Researcher: The target is a UPF0033 domain-containing protein from Syntrophobacteraceae: MQADKKLDLCGVLAPYCLLMCKSELAYMEPEAILEVHLRDPQTIEDLLTILDRSGETVLAQLQGEDHTCLWILKGKSKRPHAAASPGM

The starting nanobody, numbered sequentially along its chain, is: QVQLVESGGGLVQAGGSLRLSCAASGSPVSSYNSGWYRQAPGKQRELVATIFTTGSINYADSVKGRFTISRDNAKNTVYLQMNSLKPEDTAVYYCRHTRVVGGRLTLYWGQGTQVTVSS

The two are predicted to dock like this:
Amino acid sequence: MQADKKLDLCGVLAPYCLLMCKSELAYMEPEAILEVHLRDPQTIEDLLTILDRSGETVLAQLQGEDHTCLWILKGKSKRPHAAASPGM
Amino acid sequence: QVQLVESGGGLVQAGGSLRLSCAASGSPVSSYNSGWYRQAPGKQRELVATIFTTGSINYADSVKGRFTISRDNAKNTVYLQMNSLKPEDTAVYYCRHTRVVGGRLTLYWGQGTQVTVSS
């Protein structure tokens, strides 16, 4: 299978990487796969912690030449926010 | 062709221990991102532990400090050591391997092994 979206965060400062990753996942369909490229090891550790709590799963980590690639599975549909309402 | 064989499940008293094994054939287990998942009746499958090709390890909060995932490359096997077992740990446990080649992701699942923890 291939990722449904790719997100390149290698040029992004560490505090923004988490926010951008979570934002991208929030708008993806359930069970879609996000491929993320990033350099900061602390961000990877933080993502593993945060994603487990939200029901997303990191399916793979691969170390590339100068960065890490993650494949993240969006959790099953449980709409916890207003995205399920026509007020958005 | 990758085949995953789980073993080590069974019935155990609360507070006891079990070691689950996930033996792989074909490619070396070091080339996979490997994980243990569990599913209790009527519940969604949940992550228990993952060991990545990078050597990084992640645990679900509910098992931290009690469960240990490991990899033995010589035996081509991934283990889940489960200590201090609770009735809430009762589930079918599944092994998963994930491989990425040329940007393509392939998942391999085992058939599952039952773990039952009695009080």

Modeller: All structures and binding outcomes here are computed predictions, not measurements.

Researcher: The binder's Ser56, in CDR2, only grazes target Gln61. Should S56P be avoided?

Modeller: Yes, predicted binding drops, and no reliable pose emerges. With so little contact to lose, the likely cost is proline's constraint on the loop's backbone.

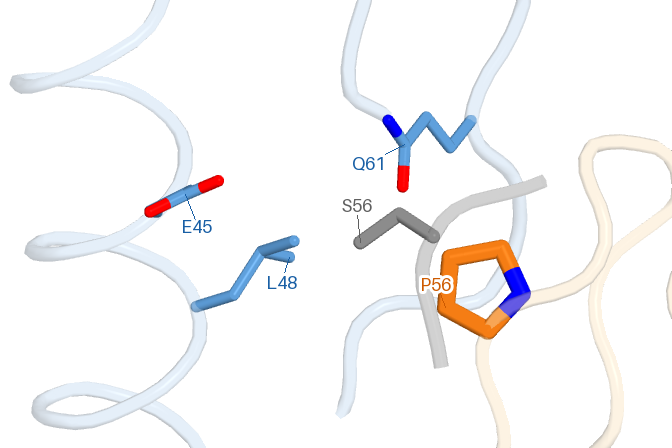
S56P beside target Glu45, Leu48 and Gln61, with the old side chain gray, the new one orange and target residues blue. Only one of the repeated predictions is pictured each time, with dashes for its possible hydrogen bonds; some don't hold up in repeat predictions, and the text doesn't count them.

Researcher: Nearby, binder Asn58 brushes target Leu48. Is N58L predicted to improve on the parent?

Modeller: No, it is a large step backward, with no dependable placement. Leucine may be a poor neighbor for the target's charged Asp52.

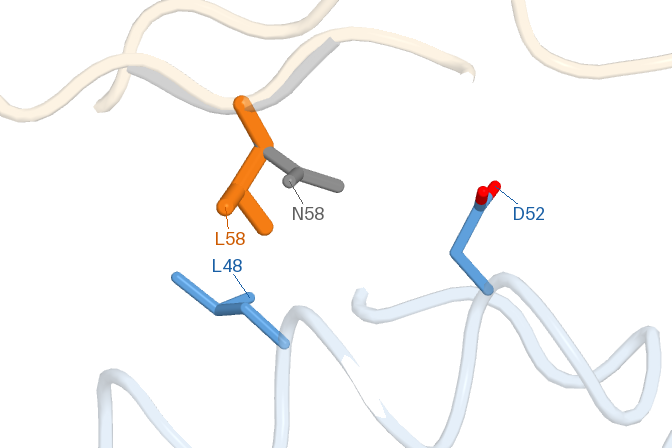
N58L overlaid on the parent's pose, near target Leu48 and Asp52.

Researcher: In CDR1, Asn33 rests on target Ala60 and hydrogen-bonds to Gln61's backbone. In CDR3, Thr98 contacts target Leu59 and bonds to its backbone. Suppose N33V/T98F were present. Would binding be poorer?

Modeller: Yes, far poorer in the prediction, and the pose is uncertain. Neither new side chain can make those hydrogen bonds, though either swap could be responsible.

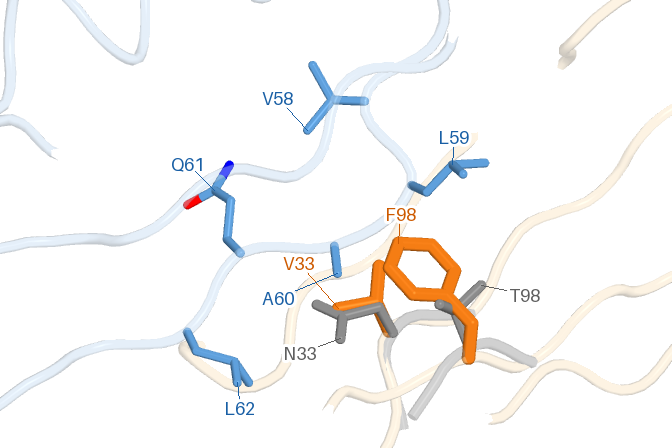
N33V/T98F overlaid on the parent's pose, near target Leu59, Ala60 and Gln61.

Researcher: CDR2's Phe52 lies against target Leu48, Val58, Ala60 and Gln61. CDR3's Leu105 touches target Met1, Leu59 and Trp71, and shares a backbone hydrogen bond with Met1. Should F52W/L105M be avoided?

Modeller: Yes, modelled binding falls sharply, leaving no convincing complex. Tryptophan may be too bulky, but its effect can't be separated from methionine's.

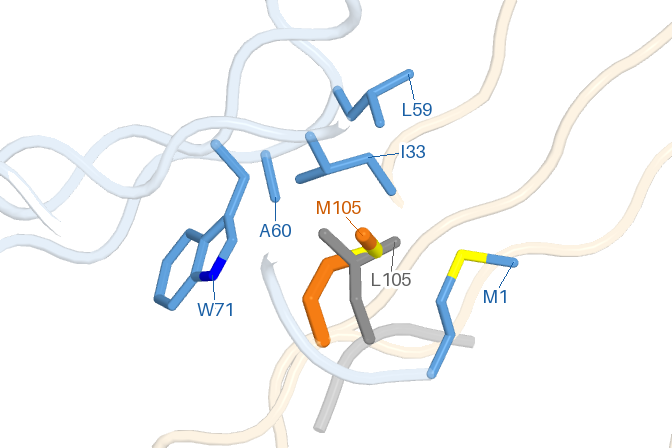
L105M among target Met1, Leu59 and Trp71.

Researcher: Is F52V alone, shrinking the side chain on that Val58 and Ala60 patch of the target, expected to be an improvement?

Modeller: No, it is a major setback, without a trustworthy pose. Valine probably can't span the surface the ring covers.

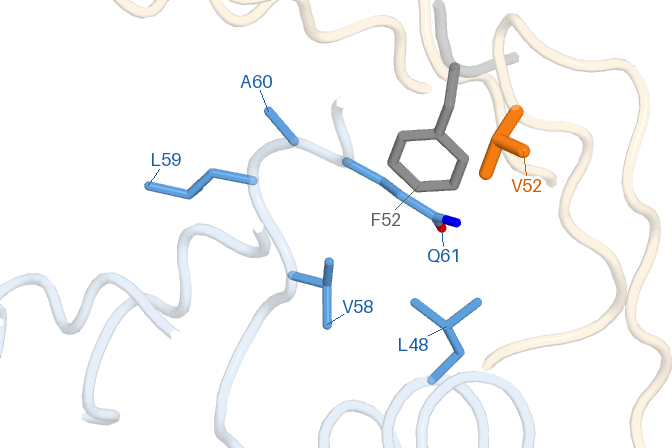
F52V facing target Leu48, Val58, Ala60 and Gln61.

Researcher: CDR2's Thr53 hydrogen-bonds to the backbone of target Gln61. With T53V, would this become a poorer binder?

Modeller: No, it is predicted to be a better one, and becomes the parent. Val53 only skims Gln61, binder Leu105 and Leu107 lose their packing on target Met1 and Leu59 respectively, and binder Lys64 nears the like-charged target Arg53. These contacts don't explain the gain.

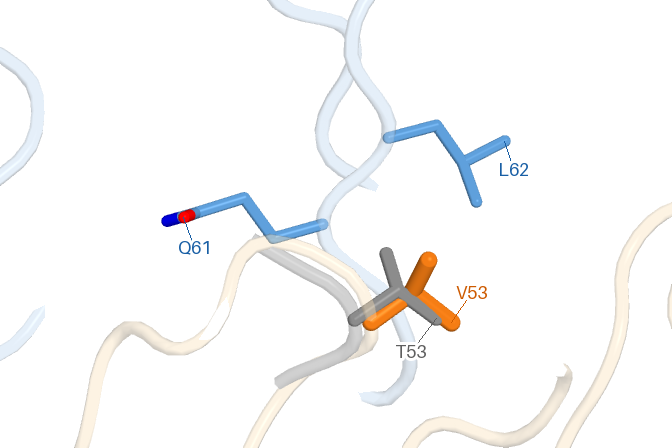
T53V next to target Gln61 and Leu62.

Researcher: Binder Ser56 now lightly touches target Leu48 and Gln61, while Asn58 grazes target Leu48 and Asp52. Should S56T/N58R be avoided?

Modeller: No, it boosts predicted binding, and both swaps carry forward. Arg58 forms salt bridges with target Glu45 and Asp52, hydrogen-bonds to Thr49 and lies along Leu48, which binder Phe52 gives up. Binder Arg104 and Leu105 pick up target Gln2 and Met1. Thr56 stays peripheral, so arginine's match to this acidic helix is the likelier cause, although no design isolates it.

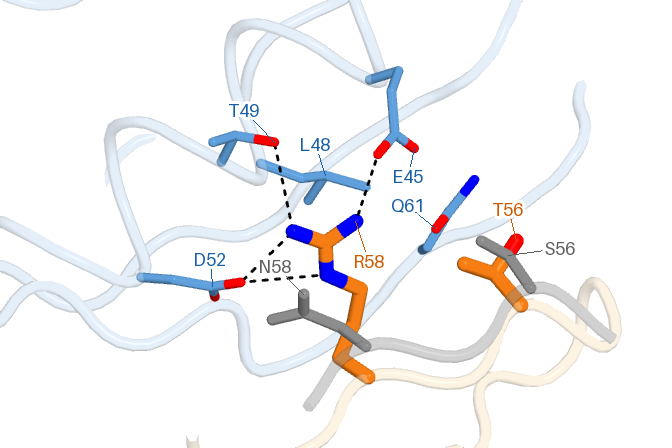
S56T/N58R with target Glu45, Leu48, Thr49, Asp52 and Gln61.

Researcher: Binder Phe52 still covers target Val58, Ala60 and Gln61, and Thr98 holds target Leu59. Does F52I/T98W improve on the new parent?

Modeller: No, it is computed to be much worse, with no clear docking position. Losing the ring, crowding in a tryptophan, or both could spoil the fit.

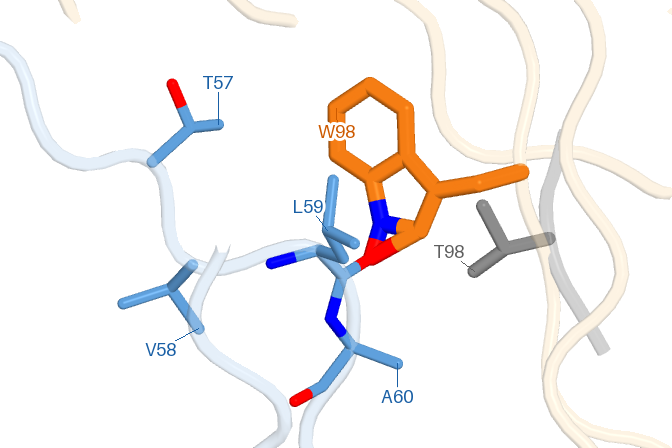
T98W beside target Val58, Leu59 and Ala60.

Researcher: Binder Val53 has only glancing contact with target Gln61 and Leu62. Suppose V53A were present. Would binding suffer?

Modeller: No, it is predicted to be about as good, and the parent keeps valine. Alanine still brushes Gln61, suggesting that bulk matters little here.

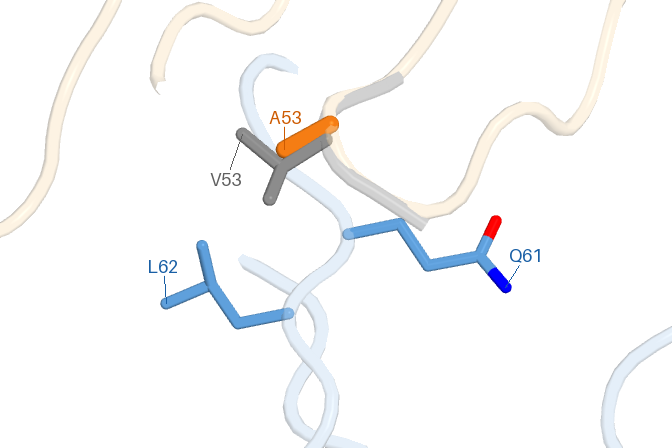
V53A near target Gln61 and Leu62.

Researcher: CDR3's Arg96 skims target Thr57, Val58 and Leu59, while Leu105 sits among target Met1, Leu59 and Trp71. Should R96E/L105E be avoided?

Modeller: Yes, expected binding drops steeply, and the nanobody docks differently. Glu96 hydrogen-bonds to target Met1's backbone. Glu105 forms a salt bridge with target Lys6 and touches His37, but lies near the negative Glu35. A charge probably doesn't suit leucine's hydrophobic site, though both swaps may contribute.

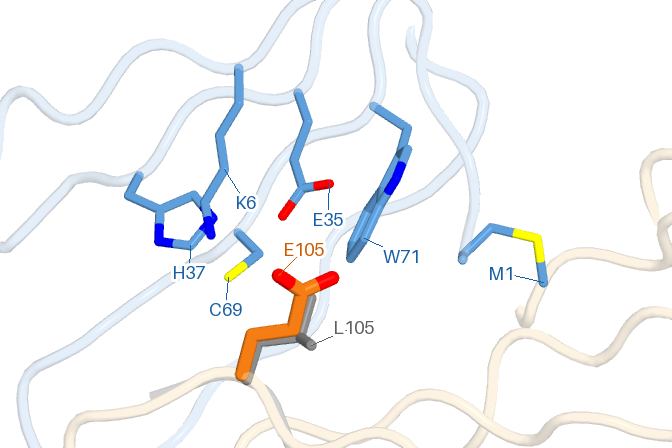
L105E with the parent overlaid on the new pose, showing target Lys6, Glu35, His37 and Trp71.

Researcher: Binder Phe52 meets target Val58, Ala60 and Gln61, and CDR2's Thr54 leans on target Gln61 and Leu62. Is F52L/T54L predicted to be an improvement?

Modeller: No, it is a long step backward. Leu52 loses Ala60, and Leu54 trades Leu62 for Gln63. Framework Leu47 gains target Thr57, but binder Arg58 loses its bond to Thr49 and Leu105 leaves target Leu59. The pair seems to disturb the fit across the interface.

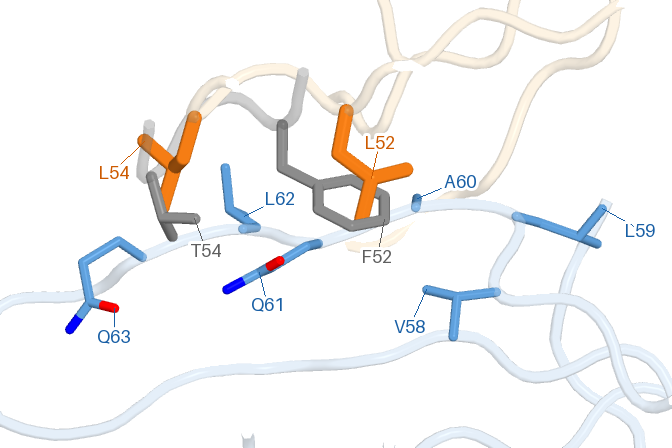
F52L/T54L along target Val58 through Gln63.

Researcher: Suppose F52K replaced the ring on target Val58, Ala60 and Gln61. Would the design bind more poorly?

Modeller: Yes, much more poorly by prediction, and it has no credible pose. Lysine likely puts an unpaired charge on a largely nonpolar patch.

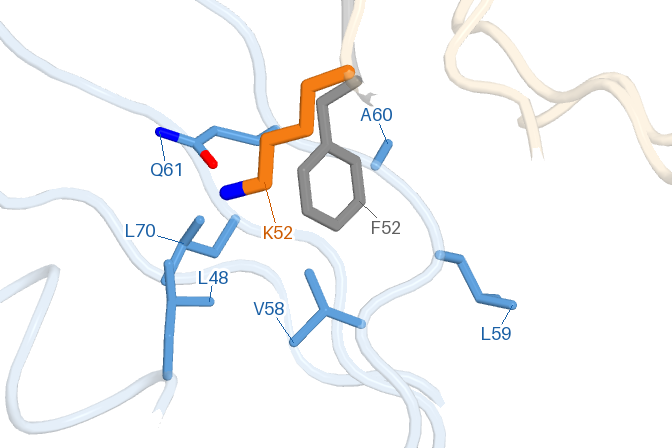
F52K overlaid on the parent's pose, near target Val58, Ala60 and Gln61.

Researcher: Binder Asn33 and Phe52 both contact target Ala60 and Gln61. Should N33T/F52N be avoided?

Modeller: Yes, computed binding falls heavily, and the placement is unresolved. Threonine may miss the backbone hydrogen bond, while asparagine lacks the ring's broad surface. Their shares of the loss are unknown.

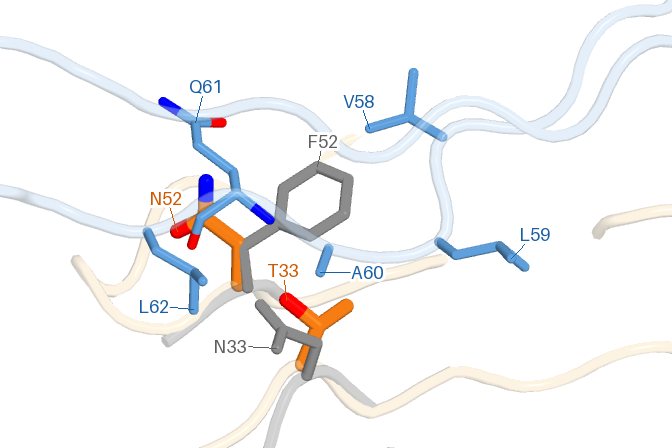
N33T/F52N overlaid on the parent's pose, along target Val58 through Leu62.

Researcher: Binder Thr98 both touches target Leu59 and hydrogen-bonds to its backbone. Is T98I an improvement on the parent?

Modeller: Yes, it is a predicted improvement, and it carries forward. Ile98 stays against Leu59 without the hydrogen bond, and binder Leu105 no longer packs against target Met1. Isoleucine branches like threonine, and a better hydrophobic match to Leu59 may outweigh the lost bond.

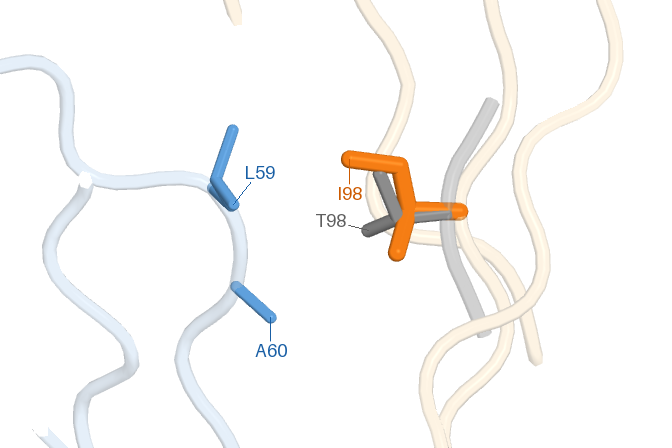
T98I beside target Leu59 and Ala60.

Researcher: Binder Thr54 now contacts target Gln61, Leu62 and Gln63, and CDR3's Gly103 grazes target Met1, Gln2, Ala3 and Trp71. With T54V/G103S, would binding be poorer?

Modeller: Yes, it is modelled as poorer, so the parent stands. Val54 keeps the same partners, Ser103 hydrogen-bonds to target Glu35, and binder Leu105 regains its Met1 packing. The contacts don't account for the decline; perhaps threonine's hydroxyl or glycine's flexibility matters.

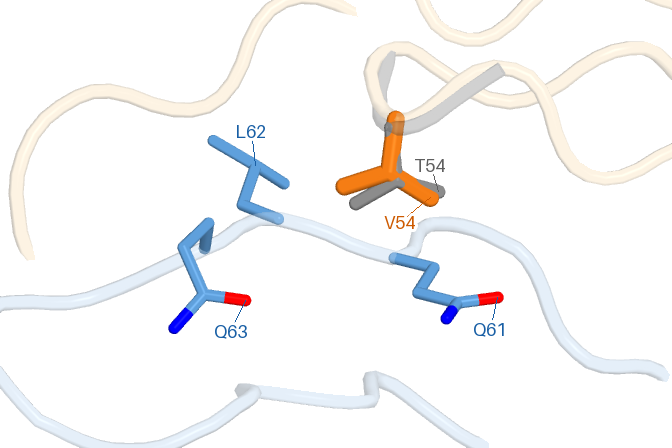
T54V against target Gln61, Leu62 and Gln63.

Researcher: Binder Asn33 still rests on target Ala60 and bonds to Gln61's backbone. Should N33L be avoided?

Modeller: Yes, predicted binding drops greatly, with no settled pose. Leucine is similar in size, which points to the loss of asparagine's hydrogen-bonding amide.

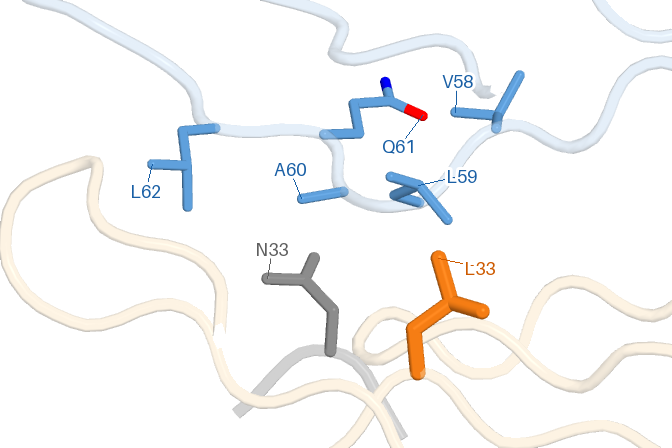
N33L overlaid on the parent's pose, near target Ala60 and Gln61.

Researcher: Which design comes out best overall?

Modeller: The one carrying T53V/S56T/N58R/T98I, predicted to bind far better than the start and with a confidently modelled interface: QVQLVESGGGLVQAGGSLRLSCAASGSPVSSYNSGWYRQAPGKQRELVATIFVTGTIRYADSVKGRFTISRDNAKNTVYLQMNSLKPEDTAVYYCRHIRVVGGRLTLYWGQGTQVTVSS

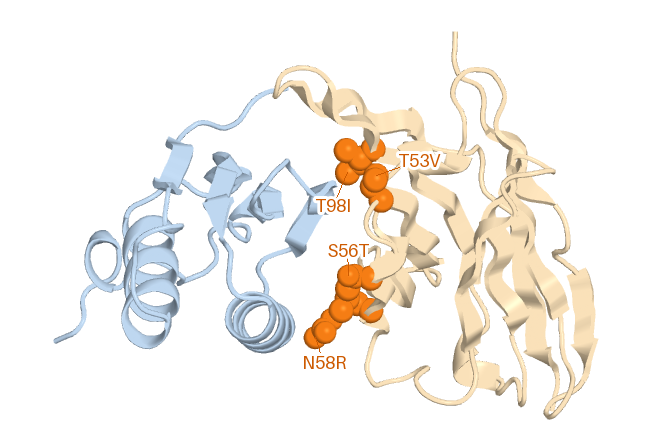
The final complex, with the target pale blue, the binder pale orange and the side chains changed from the start as orange spheres.

Researcher: What does this target want from a binder?

Modeller: The predictions favor close coverage of its strand from Val58 to Gln63. On the binder, that means asparagine at 33 for a backbone hydrogen bond, phenylalanine at 52 for broad packing, a small nonpolar residue at 53, threonine retained at 54, and isoleucine at 98 against target Leu59. Arginine at 58 appears to suit the acidic helix. Hydrophobic Val100, Leu105 and Leu107 in CDR3 cover target Leu62, Trp71, Leu59 and Met1.

The predictions disfavor replacing binder Asn33 or Phe52, and placing proline at 56 or leucine at 58. Aromatics at 98 and glutamates at 96 and 105 also look risky, though that evidence comes only from paired swaps.